The target was a DUF4269 domain-containing protein from Leptospira, possibly a single domain of it: MTNRFSDCTSLLKEHQIFQILSEFSPEFVGSIPIGVELPQSDIDIICELKPSLLKVLDSFSSYPGFQLSEKVLSKVPSIICRFRLGSEKVEIVAQDLPPKKQIAYLHMIIEEKILKEKGDNFRLSVLEKKKSGKNTEEAFAELLGLEGDPYFSLLEYGKRTNE

The starting design was an 89-residue minibinder: SLEALEEMIYRVVTPETARNPPQYKEARVLIFYMLGKILRAISEAEEAGDKKTAEEARKLLEILKSYVREWVKASGVDDGEFLSLVLNQ

Predicted starting complex, target first:
Amino acid sequence: MTNRFSDCTSLLKEHQIFQILSEFSPEFVGSIPIGVELPQSDIDIICELKPSLLKVLDSFSSYPGFQLSEKVLSKVPSIICRFRLGSEKVEIVAQDLPPKKQIAYLHMIIEEKILKEKGDNFRLSVLEKKKSGKNTEEAFAELLGLEGDPYFSLLEYGKRTNE
Amino acid sequence: SLEALEEMIYRVVTPETARNPPQYKEARVLIFYMLGKILRAISEAEEAGDKKTAEEARKLLEILKSYVREWVKASGVDDGEFLSLVLNQ
Repeated sequence: MTNRFSDCTSLLKEHQIFQILSEFSPEFVGSIPIGVELPQSDIDIICELKPSLLKVLDSFSSYPGFQLSEKVLSKVPSIICRFRLGSEKVEIVAQDLPPKKQIAYLHMIIEEKILKEKGDNFRLSVLEKKKSGKNTEEAFAELLGLEGDPYFSLLEYGKRTNE
Repeated sequence: SLEALEEMIYRVVTPETARNPPQYKEARVLIFYMLGKILRAISEAEEAGDKKTAEEARKLLEILKSYVREWVKASGVDDGEFLSLVLNQ
């Protein structure tokens, strides 16, 4: 009986992932830190994109499933690095923006606040929607009755309630 | 600064980096770094109502696009997906 966040944190520490990324302000984000993960959920890390990043990401090339790719996510140029640590899938997303201003971080903070305010029954409802095929932001937006693209409507909700 | 970004384009997006595979791989990341800086400069300048800076940043975006287009061609790499990511901004 273990906490998935604690186990993943220990795994990341064992492999010195955050130490290796220390120059890029890494943050553990997504569903695992806030306890709404499914068994198949990835370890999601965000960091800052800087000129020296490639050399550091290449140091992960010895891990199974190593991939580097480029994507533009919601008009933000992003470098995406994927690999496995044992049975865990790791995804690192780097953007030219302080990590605590990145949308993935803001989503997590808003979601964590909602979970604290609404309690365990709401958490179970989020998990039920995710088991039916919804992503985390879709699940939260539907349960809150938000309209439009969940990716942005959840951010707007967070602004209105962050008073 | 936009001037520093322009100089970085000229230093990074060159025939030498196009034709050397390790340098090409490094340059792809640096191009995305520069692209991110330029797009953010445009967004911030427009939010501030600074039309001159926004126009200068947009000119720099077009310079980057032009350089990257010729750079991918010079490399001989079939990299249309990467090129599209840059050109569609």

The site combined a helical patch of the target (P51 to D58), strand residues including E70, V72, P77 and I79, and loops around L49 and D96. Much of it was nonpolar, with acidic groups supplied by D58, E70 and D96. The binder laid helix 3 across this surface, while helix 5 and the C-terminus met target E70 and V72. All structures and effects on binding described here came from computational prediction, not from experiment.

## Variant 1: L85→W

Binder L85, in helix 5, rested against target E70 and V72. L85→W was predicted to strongly disfavor binding and was dropped. The tryptophan touched target K71 and V72 but left E70, suggesting that the large ring could not sit where leucine had.

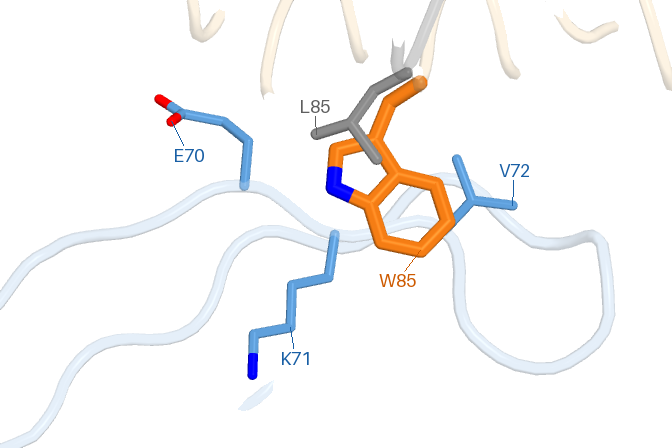
Binder L85→W, with the old side chain gray, the new one orange, and target E70, K71 and V72 blue. Each close-up shows one of several predicted models, with close polar atoms joined by dashes; a bond that most other predictions lack is treated as absent in the text.

## Variant 2: L35→Y

Binder L35, in helix 3, lay against target P77. L35→Y was a large predicted loss for binding, so leucine stayed. The complex could not be modelled reliably, leaving crowding at the proline as only a guess at the cause.

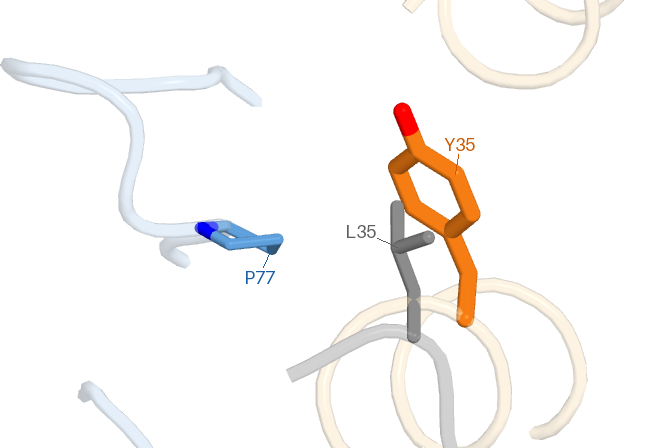
Binder L35→Y beside target P77.

## Variant 3: R40→Y

Binder R40, further along helix 3, leaned on target D96 and formed a salt bridge with it. The R40→Y substitution sharply reduced predicted affinity and was discarded. No dependable placement emerged, but tyrosine has no positive charge to offer the aspartate, which may account for the result.

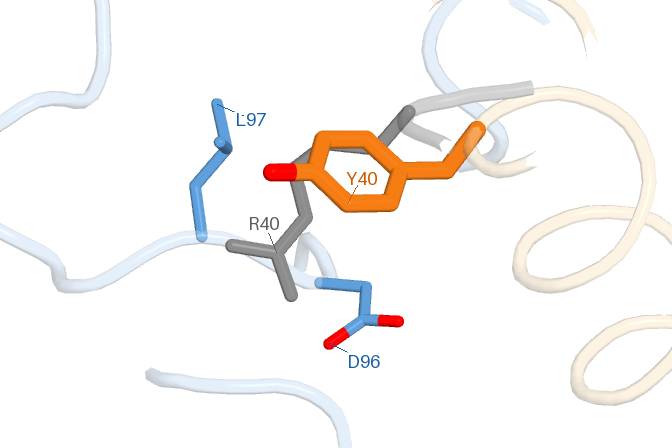
Binder R40→Y with target D96 and L97.

## Variant 4: L30→M

Binder L30, in helix 3, touched target P51. With L30→M, affinity was expected to fall steeply, and the change was not kept. Methionine still reached the proline, and binder L85 picked up target K71, but binder E26, F32 and Y33 lost target L54, V72 and L49, respectively. Replacing leucine's branched shape may have shifted how the helix sat.

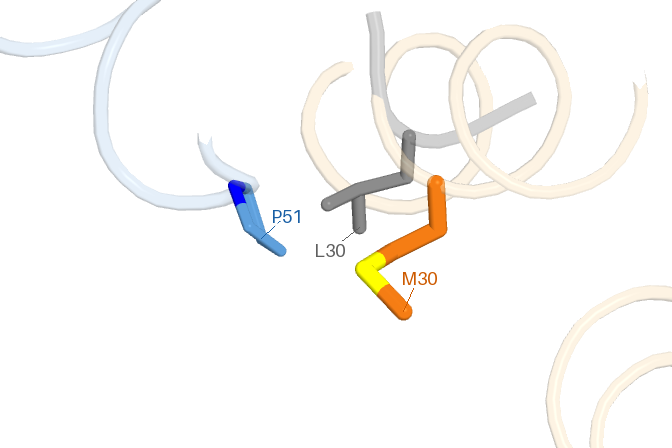
Binder L30→M beside target P51.

## Variant 5: L35→P

Proline replaced binder L35, the helix 3 neighbor of target P77. L35→P heavily disfavored binding in the prediction and was rejected. There was no trustworthy structure to inspect, though proline lacks the amide hydrogen that a helix needs and probably disturbed the backbone.

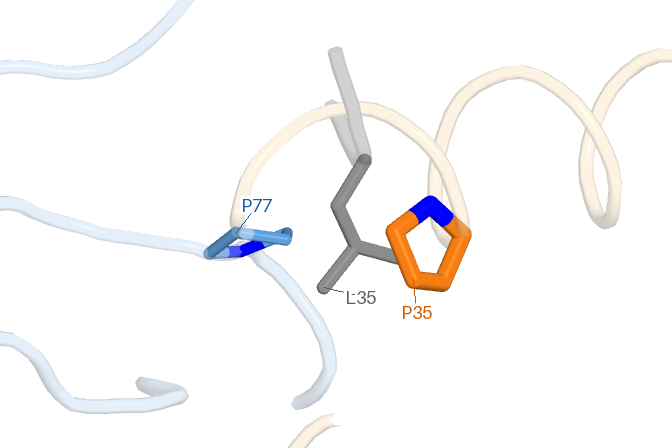
Binder L35→P next to target P77.

## Variant 6: F32→H

Binder F32 reached from helix 3 to target E70, V72, P77 and I79. F32→H was a major computed loss for binding and was set aside. The binder's placement became uncertain; a polar imidazole plausibly suited this largely hydrophobic strand surface poorly.

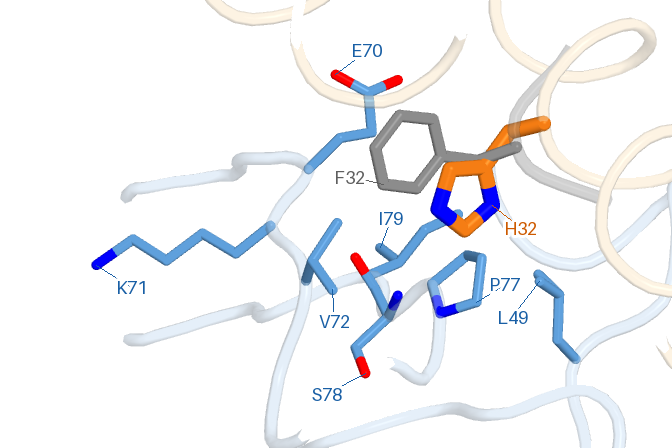
Binder F32→H among target residues including E70, V72, P77 and I79.

## Variant 7: E26→D

Binder E26, in helix 3, lay against target L54. The E26→D substitution greatly reduced modelled affinity, so glutamate remained. Aspartate still touched the same leucine, and the contacts did not explain the drop. Its weaker preference for helices is one possibility.

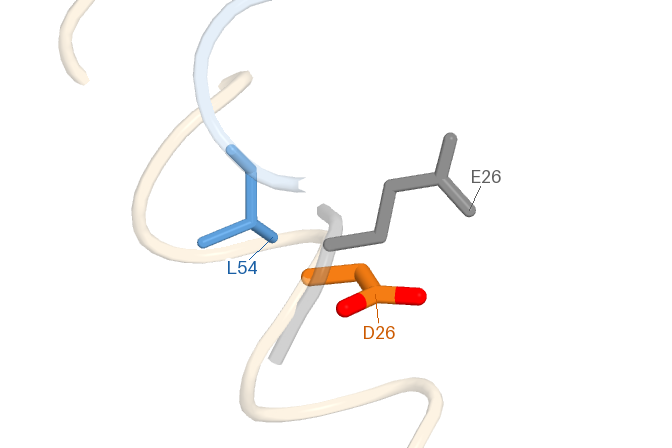
Binder E26→D beside target L54.

## Variant 8: F32→I

Isoleucine replaced binder F32, whose ring covered target E70, V72, P77 and I79. With F32→I, affinity was predicted to increase, and this became the best design so far. Isoleucine kept target E70, P77 and I79 and exchanged V72 for S78, while binder L85 gained target K71. A smaller but still nonpolar side chain may have let both helices settle better against the strands.

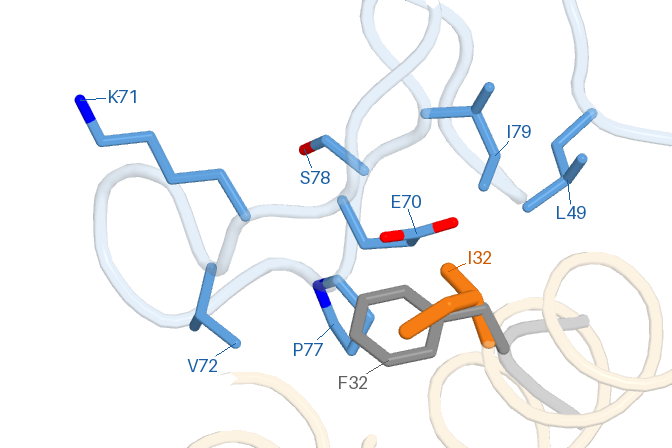
Binder F32→I with target residues including E70, K71, V72, P77, S78 and I79.

## Variant 9: F82→N

In the design now carrying I32, binder F82 in helix 5 pressed against target E70. F82→N was computed to disfavor binding and was dropped. Asparagine only grazed the glutamate, and binder L85 lost target E70, K71 and V72. The ring had probably helped hold helix 5 in position.

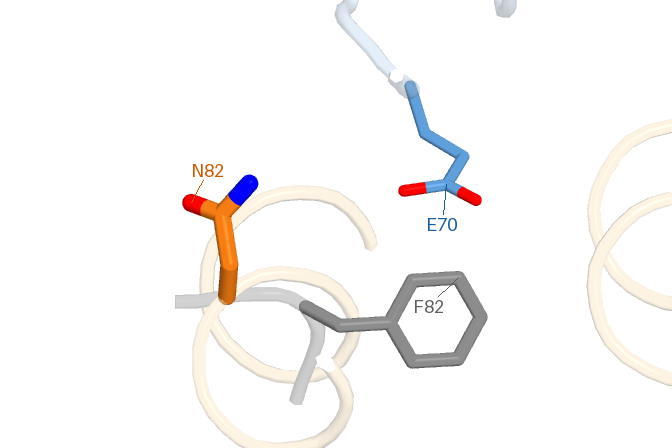
Binder F82→N near target E70.

## Variant 10: F82→K

Lysine replaced binder F82, again at the contact with target E70. F82→K was a predicted loss for binding, and phenylalanine stayed. Despite the nearby acid, lysine found no lasting partner, and binder L85 again lost all three contacts. Both replacements suggested that this position depended on nonpolar bulk.

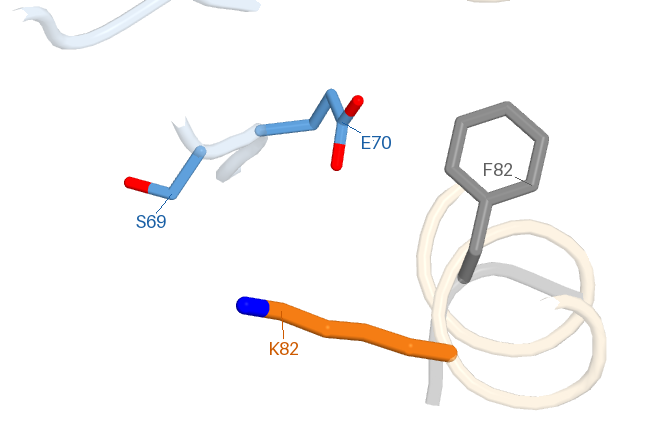
Binder F82→K with target S69 and E70.

## Variant 11: Q89→M

Binder Q89, in the C-terminal loop, touched target V72. The Q89→M substitution was roughly neutral for predicted affinity and was not carried forward. Methionine reached target P77 as well as V72, but an extra contact from a presumably mobile chain end may have been worth little.

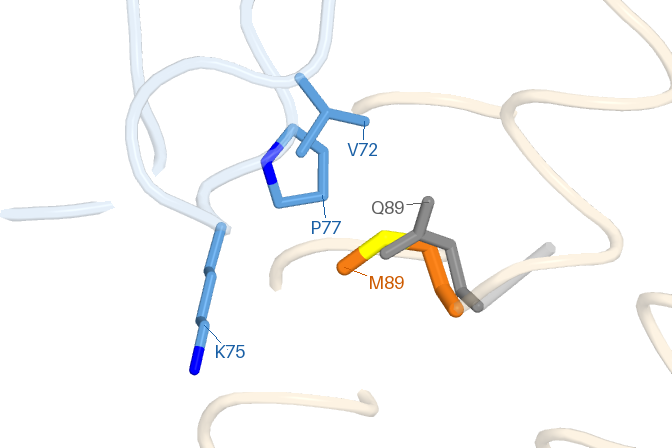
Binder Q89→M with target V72, K75 and P77.

## Variant 12: K25→R

Binder K25, in helix 3, lay along target L54 and formed a salt bridge with target D58. With K25→R, affinity was expected to rise, and the change joined F32→I in the best design so far. Arginine kept the salt bridge but gave up the leucine contact. Its guanidinium may have paired better with the carboxylate, although the contacts alone did not explain the gain.

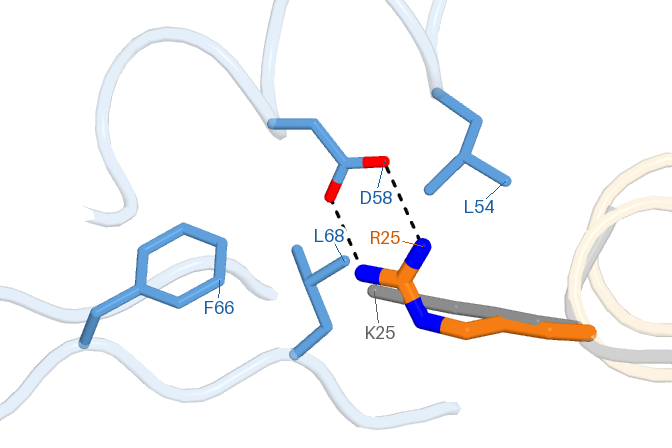
Binder K25→R with target L54, D58, F66 and L68.

## Variant 13: Y33→W

Binder Y33, in helix 3, covered target L49, K50 and P51. Y33→W had an essentially neutral influence on modelled binding, so tyrosine was retained. Tryptophan held those contacts and added target D96, suggesting that either aromatic ring covered this patch adequately.

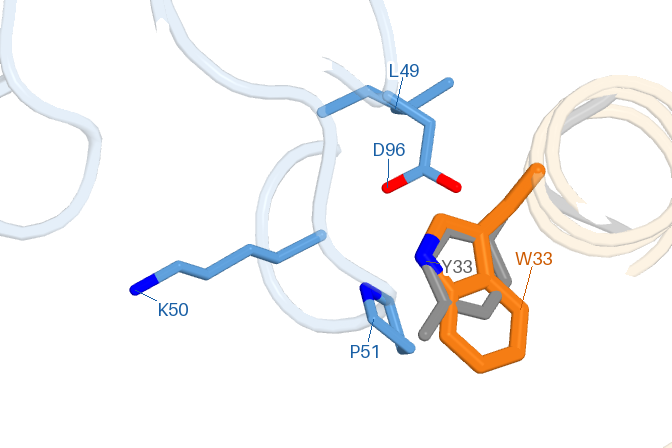
Binder Y33→W with target L49, K50, P51 and D96.

## Variant 14: V29→F

In the best design so far, binder V29 in helix 3 touched target L54 and I79. V29→F was a predicted gain for binding and was kept alongside R25 and I32. The ring retained both contacts and added target L49, P51 and L53. It probably filled hydrophobic space between the target's helix and strand that valine had left open.

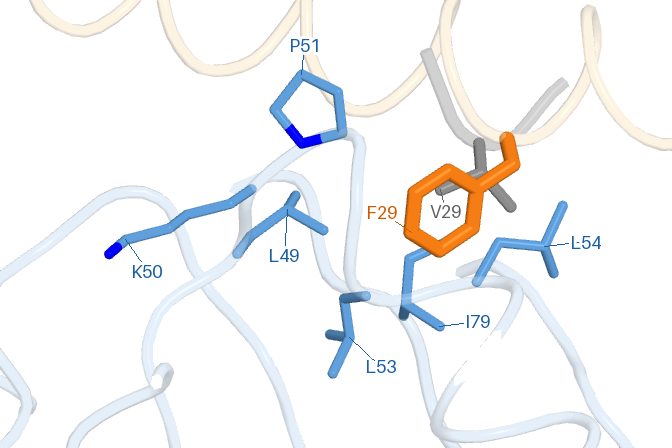
Binder V29→F among target L49, K50, P51, L53, L54 and I79.

## Variant 15: K37→R

Binder K37, in helix 3, rested on target D96 and paired with its charge. The K37→R substitution left computed affinity about the same and was not adopted. Arginine made the same contact and salt bridge, so either positive side chain appeared sufficient.

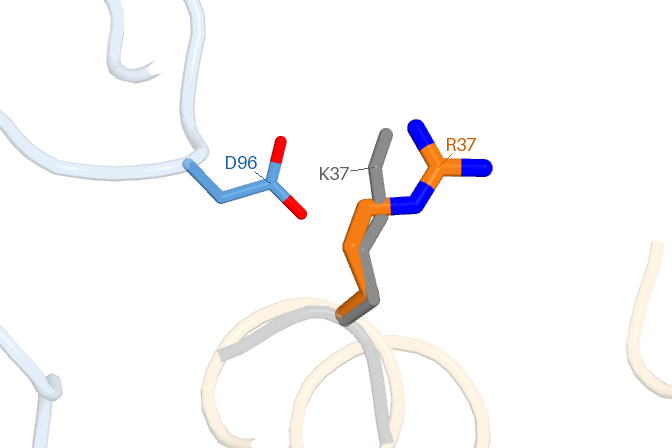
Binder K37→R beside target D96.

## Variant 16: L30→A

Alanine replaced binder L30, which still lay against target P51. With L30→A, affinity was predicted to decrease, and leucine stayed. Alanine made no consistent contact with the target, presumably being too short. Together with the methionine result, this suggested that both reach and shape mattered here.

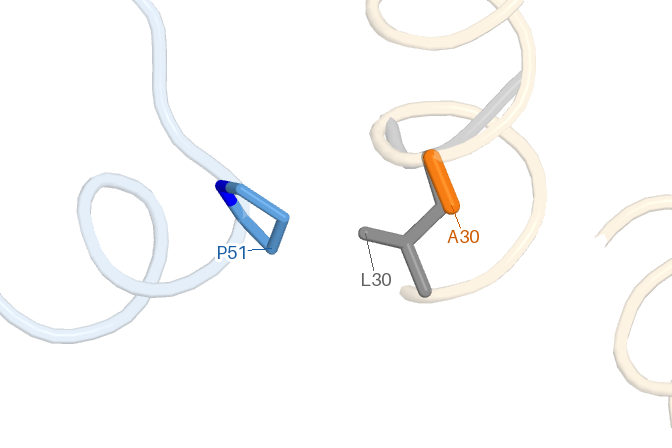
Binder L30→A near target P51.

## What this target wants

The best design overall carried K25→R + V29→F + F32→I and was predicted to bind far better than the start: SLEALEEMIYRVVTPETARNPPQYREARFLIIYMLGKILRAISEAEEAGDKKTAEEARKLLEILKSYVREWVKASGVDDGEFLSLVLNQ

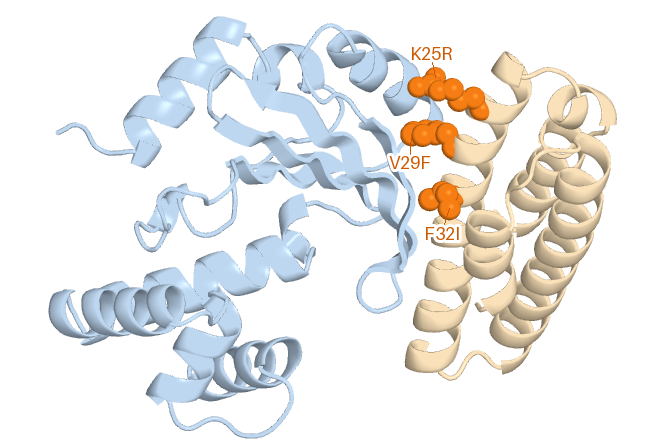
The whole final complex, with the target pale blue, the binder pale orange, and the side chains changed by K25→R + V29→F + F32→I as orange spheres.

The predictions favored a hydrophobic center on binder helix 3. That meant phenylalanine at 29, spanning target L49, P51, L53, L54 and I79, and a compact isoleucine at 32 against the strands. Leucines at binder 30 and 35 suited target P51 and P77, respectively, and either tyrosine or tryptophan served at binder 33.

Around that center, the favored design met the target's acids with positive charges: binder R25 with target D58, binder R28 with target E70, and binder K37 and R40 with target D96. Arginine was preferred to lysine at binder 25 and was interchangeable with it at 37, while 28 was never varied. On helix 5, the predictions favored keeping binder F82 and L85 against the target's strand.

They argued against polar replacements at binder 32 and 82, tyrosine or proline at 35, tyrosine at 40 and tryptophan at 85. They also disfavored trimming binder L30 to alanine, and even the conservative changes L30→M and E26→D. Extra contacts alone did not ensure better predicted binding: they accompanied a gain in the hydrophobic patch around binder 29, but made little difference at 33 or 89.